Side-chain swaps in a minibinder against a bacterial flavodoxin reductase

The binder covered a surface made mostly of loops, spanning a cysteine-rich segment, neighbouring aromatic residues and the end of the target chain. The target was a bacterial protein of flavodoxin reductase (ferredoxin-NADPH reductase) family 1, possibly a single domain of it. All structures and binding outcomes described here were computed, not measured.

Target sequence: MDHVLSTARAQGWPEDRLHYEFFGTVVVKTDQDQSFRVKLASSGRIILVPQEKTVVQALAAAGVEVPTSCEQGVCGTCLTRVLEGEPDHKDFYLTTAEQAANDQFMPCCSRSKSPMLVLDL

Starting binder, 66 residues in three helices: SRSRWNRRYWRLRKLRRHRKIHKELLDFFHYIKKGLKSKDKGKITEKDLEKFRELKEEFRRMMLQD

Modelled complex:
């Protein structure tokens, strides 16, 4: 449970300090992943993202290419616009404010809190 | 949309111009990640995390220019 991070955010901690705590939490914690769906805005196609695959991997298996490089949430190459839904951000590229806006995410490492994300793909 | 496609290709092209800082950032990220998963107490320091933040900010500045 990320009790420390949610409490610190509510108390208005500086973004840099929140980033340090987020880094430690995301790097060592992997047991909360769930399957979800992504919908492609261009076609309306719906693709299942199973627990064991990244969004990039699930899209690739469906024939949909997203440019990548590091695939670890560091370089920003895969950054993708989110039109609807709530991402579960696990990247180390976006600022805390950019993550909170929920209008983009990194499909190479990030997932979803909502059952579906609508992507600008 | 071609606009979305152009934006992604632009980032790939920029990575090649900034290979050195990109490699430094990735190497240090792997060092921190490995150390945080280690049972070795205190291997990753707050100074290490500050260095990662500084490298990331420099990298982002270079990628967001032009």
């Amino acid at each position: 449970m990320d009790h420390v991070l949610s409490t610190a955010r509510a108390q208005g901690w500086p973004e840099d300090r929140l980033h340090y705590e987020f880094f430690g939490t995301v790097v060592v914690k992997t047991d909360q992943d769930q399957s979800f769906r992504v919908k492609l805005a261009s076609s309306g196609r719906i693709i299942l993202v199973p627990q064991e695959k990244t969004v990039v991997q699930a899209l690739a298996a469906a024939g949909v290419e997203v440019p990548t490089s590091c695939e670890q949430g560091v370089c920003g190459t895969c950054l993708t616009r989110v039109l609807e839904g709530e991402p579960d951000h696990k990247d180390f590229y976006l600022t805390t404010a950019e993550q909170a806006a929920n209008d983009q995410f990194m499909p190479c490492c990030s997932r979803s809190k909502s059952p579906m994300l609508v992507l600008d793909l | 949309s071609r606009s979305r496609w152009n934006r992604r290709y632009w980032r790939l092209r920029k990575l090649r111009r900034h290979r050195k800082i990109h490699k430094e950032l990735l190497d240090f990220f792997h060092y921190i990640k490995k150390g945080l998963k280690s049972k070795d107490k205190g291997k990753i320091t707050e100074k290490d995390l500050e260095k990662f933040r500084e490298l990331k900010e420099e990298f982002r500045r270079m990628m967001l220019q032009d």

Every swap was made in the binder. Each trial was built on and compared with the baseline, the best design up to that point.

Trial 1 combined p.Arg8Gln, p.Phe52Tyr and p.Leu64Val, and the predicted effect was negative. In helix 1, Arg8 had lain against target Pro67 and Leu121, whereas the shorter glutamine reached only Pro67. In helix 3, Tyr52 traded packing on target Phe23 and Phe92 for Leu18, Phe22 and a hydrogen bond to the Phe92 backbone. Val64 lost a marginal contact with target Tyr93. The binder shifted, and no single swap could be blamed.

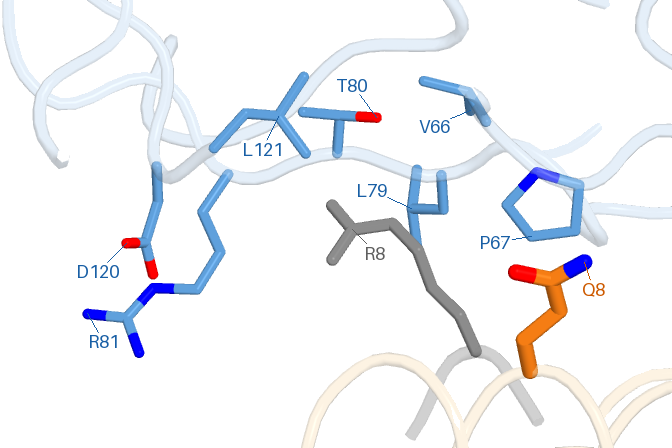
Position 8 with p.Arg8Gln near target Pro67 and Leu121, with the old side chain gray, the new one orange and target residues blue. The close-ups each come from a single predicted structure, whose polar contacts are dashed; the description keeps to bonds found in a majority of the models.

Trial 2, with p.Arg4Asp, p.Phe29Trp and p.Leu36Glu, was far inferior by the score. The variant could not be placed reliably, so only the old contacts offered clues. Arg4 had formed a salt bridge with target Asp120, which aspartate might repel. In helix 2, Phe29 had sat among target Phe23, Gln72, Val74 and Phe92, where tryptophan might be too bulky, and Glu36 put a charge where leucine had met target Phe23.

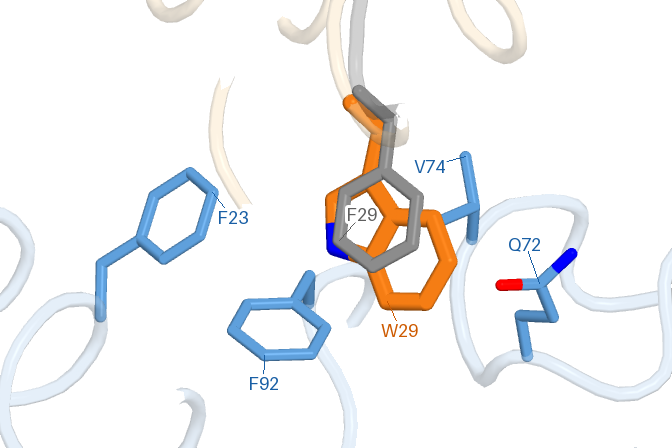
The p.Phe29Trp swap, overlaid on the baseline pose, with target Phe23, Gln72, Val74 and Phe92.

In trial 3, p.Glu46Asp had a negative predicted effect. Glu46, in helix 3, had made no stable contact, but the aspartate lay near target Glu15, suggesting repulsion between like charges. Binder Phe52 also lost target Phe23, although Lys56 gained a hydrogen bond to the backbone of target Phe92.

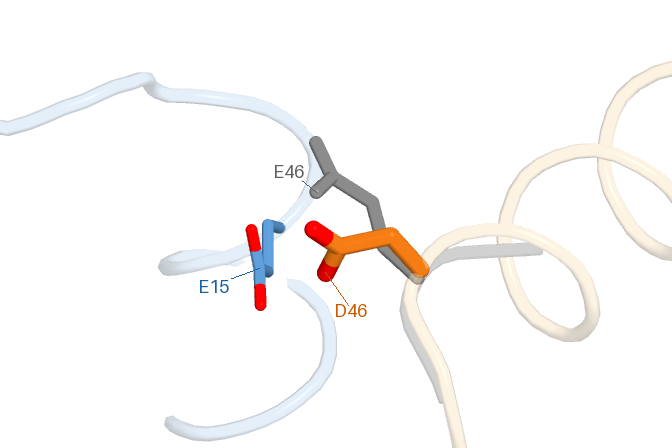
The p.Glu46Asp swap and target Glu15, with the old binder overlaid on the new pose.

Trial 4 introduced p.His22Asn, p.Leu25Ile and p.Arg53Lys, with a strongly negative predicted effect. No dependable binding position emerged. His22 and Leu25, in helix 2, had covered target Cys75 and Val74, and Arg53, in helix 3, had paired with target Asp16. Lysine kept the charge, but the smaller asparagine or the differently branched isoleucine may have fitted the cysteine-rich loop less well.

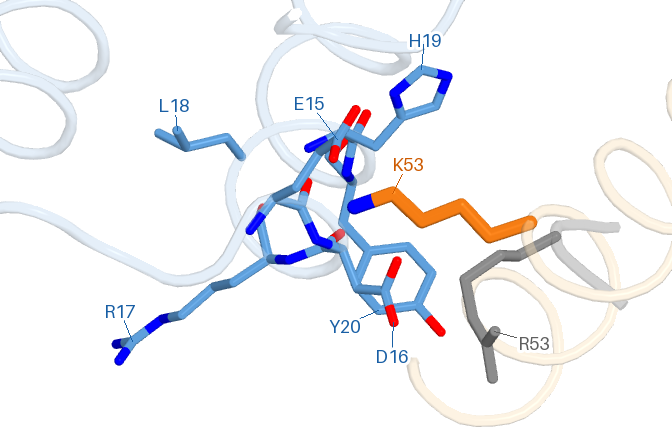
The p.Arg53Lys swap, overlaid on the baseline pose, near target Asp16.

For p.Leu26His, p.Glu50Ser and p.Lys56Glu in trial 5, the predicted effect was strongly negative, and the binder's placement was uncertain. Leu26, in helix 2, had rested on target Cys70 and Val74, a nonpolar patch that histidine might suit poorly. In helix 3, Glu50 had had no lasting partner, while the charge reversal at position 56 fell at the edge of target Phe92, Tyr93 and Leu94.

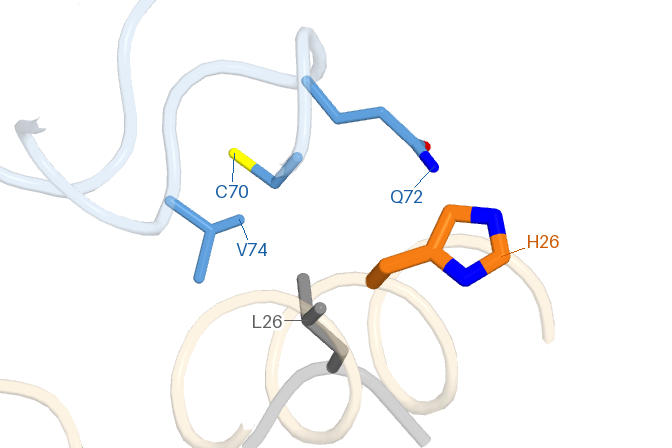
The p.Leu26His swap, overlaid on the baseline pose, with target Cys70, Gln72 and Val74.

Trial 6 carried p.Leu25Lys, p.Leu26Tyr and p.Leu49Ala and proved far inferior by the score, with no credible model of the complex. Lysine brought a charge to the position facing target Val74, and tyrosine added bulk beside it. In helix 3, alanine was probably too short to replace Leu49 against target Tyr20 and Phe23.

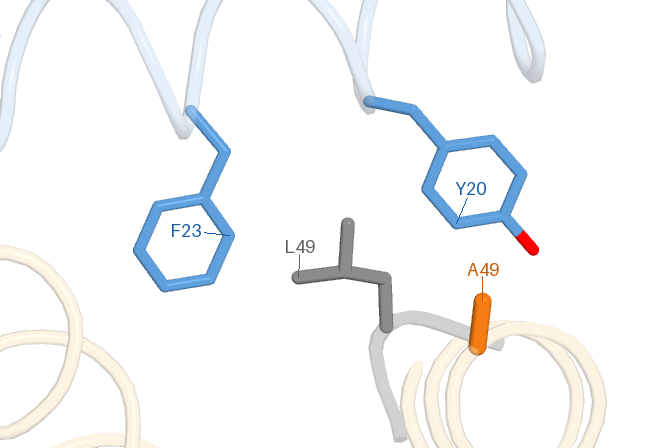
The p.Leu49Ala swap, overlaid on the baseline pose, with target Tyr20 and Phe23.

Trial 7 made the single swap p.Lys56Ile, and the predicted effect was strongly negative. The model no longer located the binder with confidence. Lys56 had only grazed target Phe92, Tyr93 and Leu94, so its contacts did not explain a loss this large. A flexible, positively charged side chain may have mattered here.

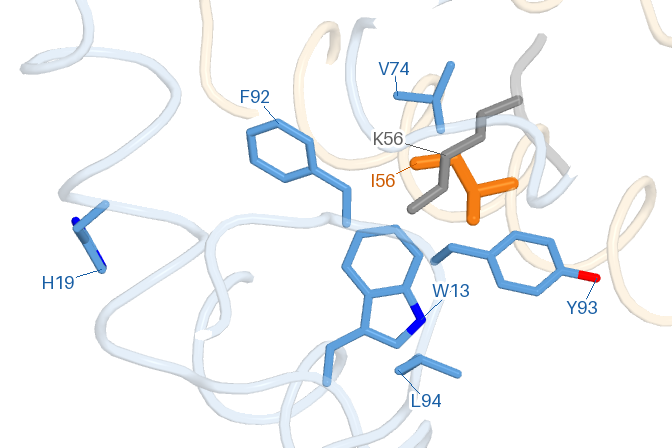
The p.Lys56Ile swap near target Phe92, Tyr93 and Leu94.

The swaps p.Arg4Gln, p.Leu12Lys and p.Phe52Leu left trial 8 far inferior by the score, without a reliable pose. Glutamine could not form the salt bridge to target Asp120, and lysine placed a charge where Leu12, in helix 1, had touched target Thr77. Leucine removed the ring that had met target Phe23 and Phe92. Their separate costs were unknown.

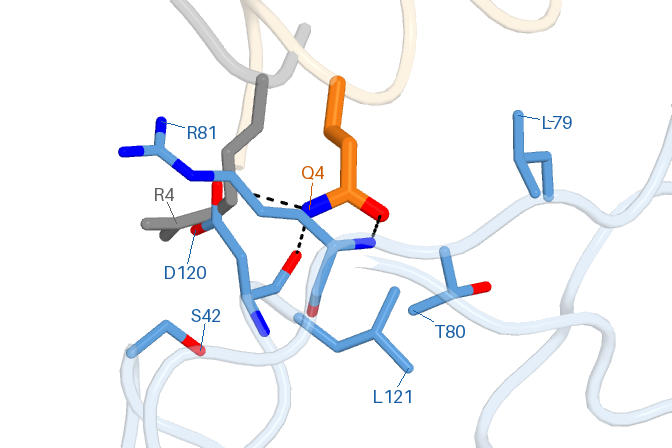
The p.Arg4Gln swap near target Asp120 and Leu121.

In trial 9, p.Leu26Phe, p.Leu49Ala and p.Glu50Lys together had a strongly negative predicted effect, leaving the binding position unresolved. Phenylalanine stayed nonpolar but may have crowded target Cys70 and Val74. Alanine again shortened the side chain facing target Tyr20 and Phe23, and Lys50 reversed a charge that had had no stable partner.

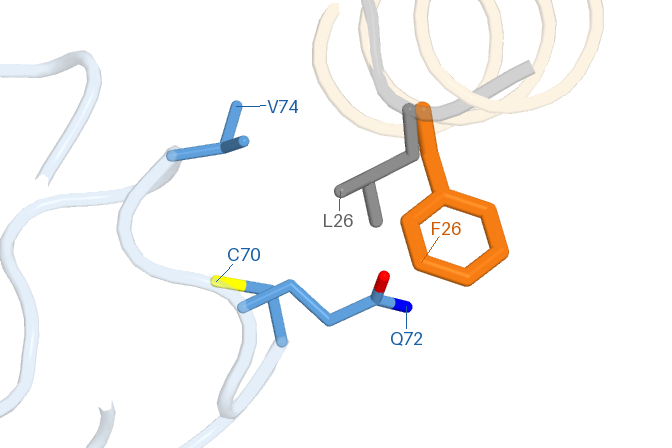
The p.Leu26Phe swap, overlaid on the baseline pose, with target Cys70, Gln72 and Val74.

Trial 10 tested p.Arg4Asn, whose predicted effect was about neutral, and the baseline was kept. In place of the salt bridge, asparagine lay against target Asp120 and hydrogen-bonded to its backbone. The charge pair therefore seemed replaceable, and its loss need not have caused the results of trials 2 and 8.

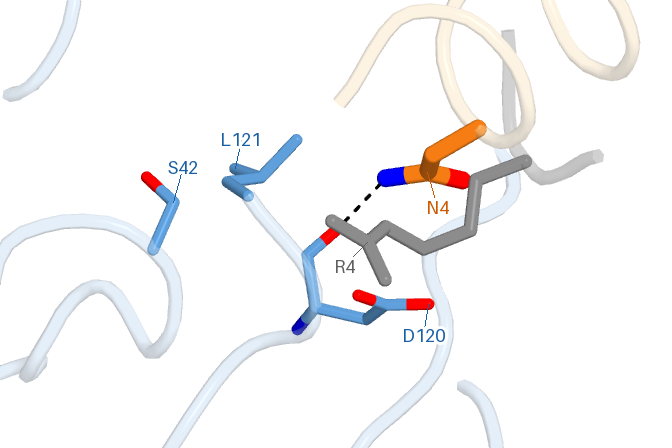
The p.Arg4Asn swap with target Ser42, Asp120 and Leu121.

With p.Ile32Arg, p.Leu36Met and p.Glu50Pro, trial 11 was far inferior by the score and gave no trustworthy arrangement. Ile32 and Leu36, in helix 2, had both leaned on target Phe23. Methionine remained hydrophobic, but arginine added a charge there. Proline, which lacks a backbone amide hydrogen, may also have distorted helix 3.

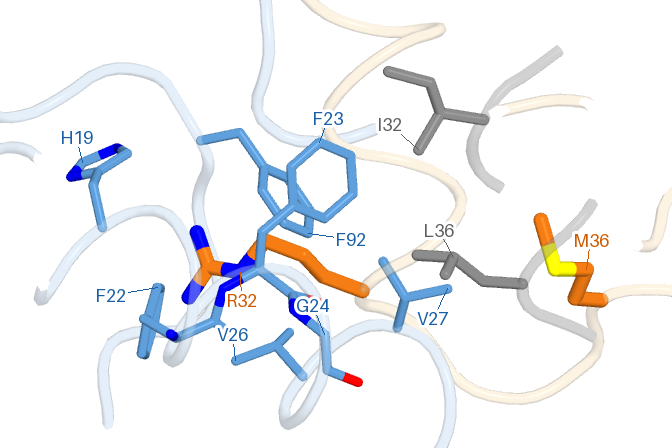
The p.Ile32Arg and p.Leu36Met swaps, overlaid on the baseline pose, near target Phe22 and Phe23.

Trial 12 brought together p.Leu26Ile, p.His30Tyr and p.Lys56Gln. The predicted effect was strongly negative, and the complex was poorly defined. Isoleucine changed the shape presented to target Cys70 and Val74, and the larger tyrosine may not have preserved the hydrogen bond from His30, in helix 2, to target Gln72. Glutamine removed the positive charge at position 56, as isoleucine had in trial 7.

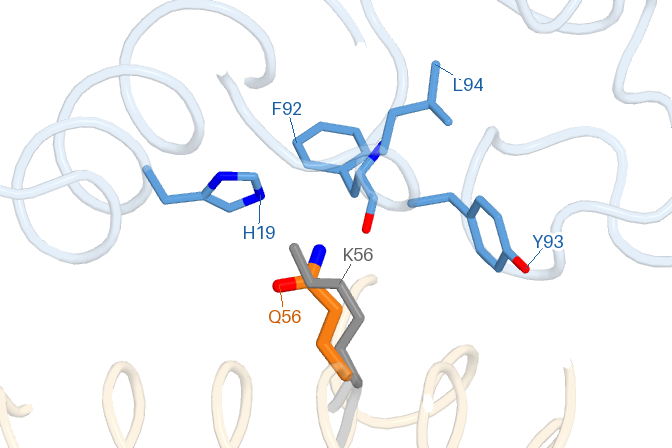
The p.Lys56Gln swap, overlaid on the baseline pose, near target Phe92, Tyr93 and Leu94.

In trial 13, p.Phe29Leu was far inferior by the score, and the binder found no convincing placement. Leucine was still hydrophobic but probably could not span target Phe23, Gln72, Val74 and Phe92 as the flat ring had. Together with the tryptophan variant, this suggested a site sensitive to size and shape.

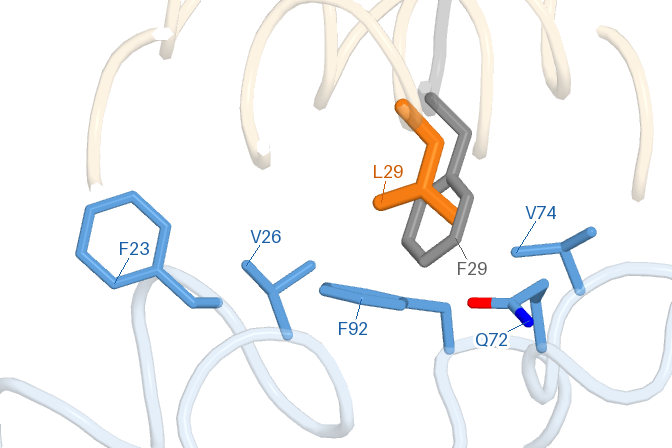
The p.Phe29Leu swap with target Phe23, Gln72, Val74 and Phe92.

Trial 14 comprised p.Arg11His, p.Leu15Tyr and p.Arg53Lys, whose joint predicted effect was strongly negative. The pose was again uncertain. In helix 1, histidine may have lacked the reach of Arg11 across target Thr77 and Leu79, and tyrosine may have crowded target Cys75, which Leu15 had contacted. Lysine kept the positive charge that had faced target Asp16.

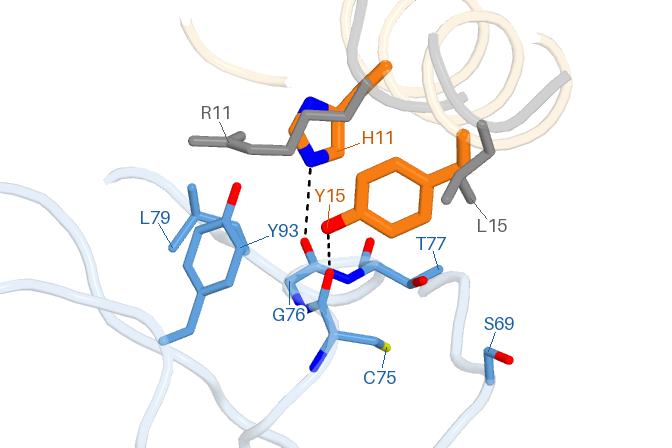
The p.Arg11His and p.Leu15Tyr swaps near target Cys75, Thr77 and Leu79.

Trial 15 combined p.His22Phe, p.Leu49Ile and p.Arg53Leu, and the predicted effect was strongly positive. Binder Phe22 reached target Cys70 as well as Cys75, plausibly because a nonpolar ring suited these sulfur-containing residues. The binder shifted, and Ile49 met target Trp13 and Phe22 instead of Tyr20 and Phe23. Binder Lys56 gained a hydrogen bond to the backbone of target Tyr93. Leu53 made no lasting contact, so the gain came despite losing the salt bridge to target Asp16. No swap was isolated, and all three entered the new baseline.

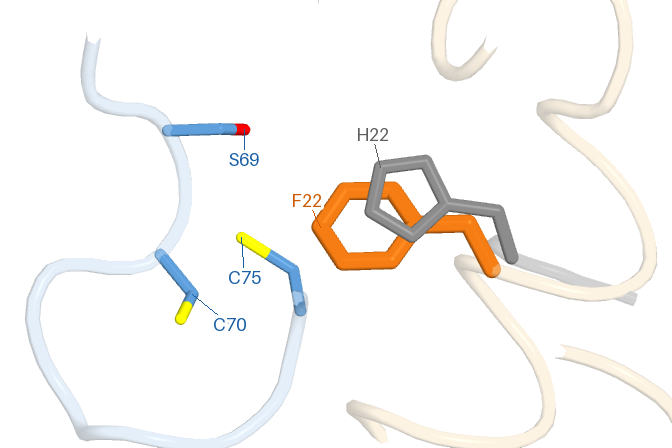
The p.His22Phe swap with target Ser69, Cys70 and Cys75.

In trial 16, p.Arg8Tyr was superior by the score. Tyrosine kept arginine's contacts with target Pro67 and Leu121, added Val66 and Cys78, and hydrogen-bonded to Thr80. A ring with a polar tip apparently filled this mostly nonpolar site better than arginine or the earlier glutamine. As the pose shifted, binder Trp5 also settled on target Pro67 and Leu121. The gain came although binder Tyr9 lost target Glu65 and Pro67, binder Lys56 lost its new hydrogen bond, and binder Arg7 approached the like-charged target Arg81. The swap was retained.

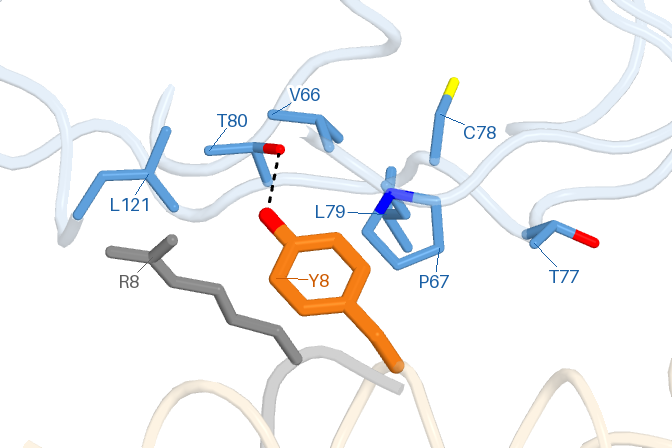
The p.Arg8Tyr swap with target Val66, Pro67, Cys78, Thr80 and Leu121.

The best design overall carried p.Arg8Tyr, p.His22Phe, p.Leu49Ile and p.Arg53Leu. It was far superior to the start by the score, and its interface was predicted with confidence.

Final sequence: SRSRWNRYYWRLRKLRRHRKIFKELLDFFHYIKKGLKSKDKGKITEKDIEKFLELKEEFRRMMLQD

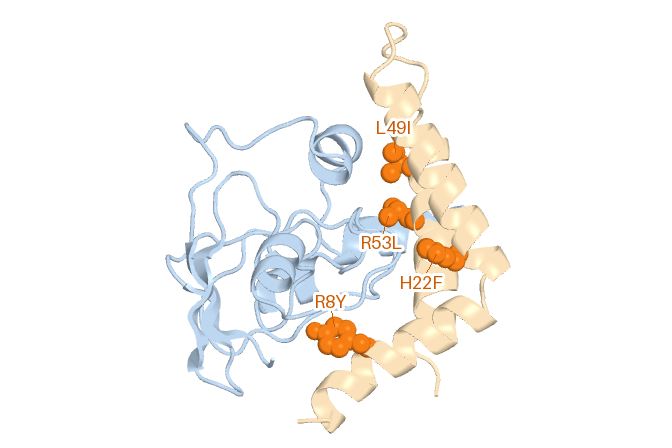
The final complex, with the target pale blue, the binder pale orange and the side chains that differ from the start as orange spheres.

Against this target, the predictions favored aromatic and aliphatic cover along the cysteine-rich loop and its neighbours. Single swaps supported tyrosine at binder position 8, beside target Pro67 and Leu121, phenylalanine at 29, against target Val74 and Phe92, and lysine at 56, near target Tyr93. Position 4 accepted either arginine or asparagine opposite target Asp120.

Grouped swaps gave less direct support for phenylalanine at binder position 22, over target Cys75, and isoleucine at 49, finally against target Phe22 and Phe23, while 53 needed no salt bridge. The final model also used binder Trp5, Leu12, Leu25, Leu36, Phe52 and Phe59 for packing. Binder Arg11 hydrogen-bonded to the loop backbone, His30 and Lys33 did so to target Gln72, and Arg60 paired with target Glu98. The predictions disfavored leucine at 29, isoleucine at 56 and aspartate at 46. More tentatively, they argued against replacing Leu26, putting charges at the nonpolar contacts, or placing proline within helix 3.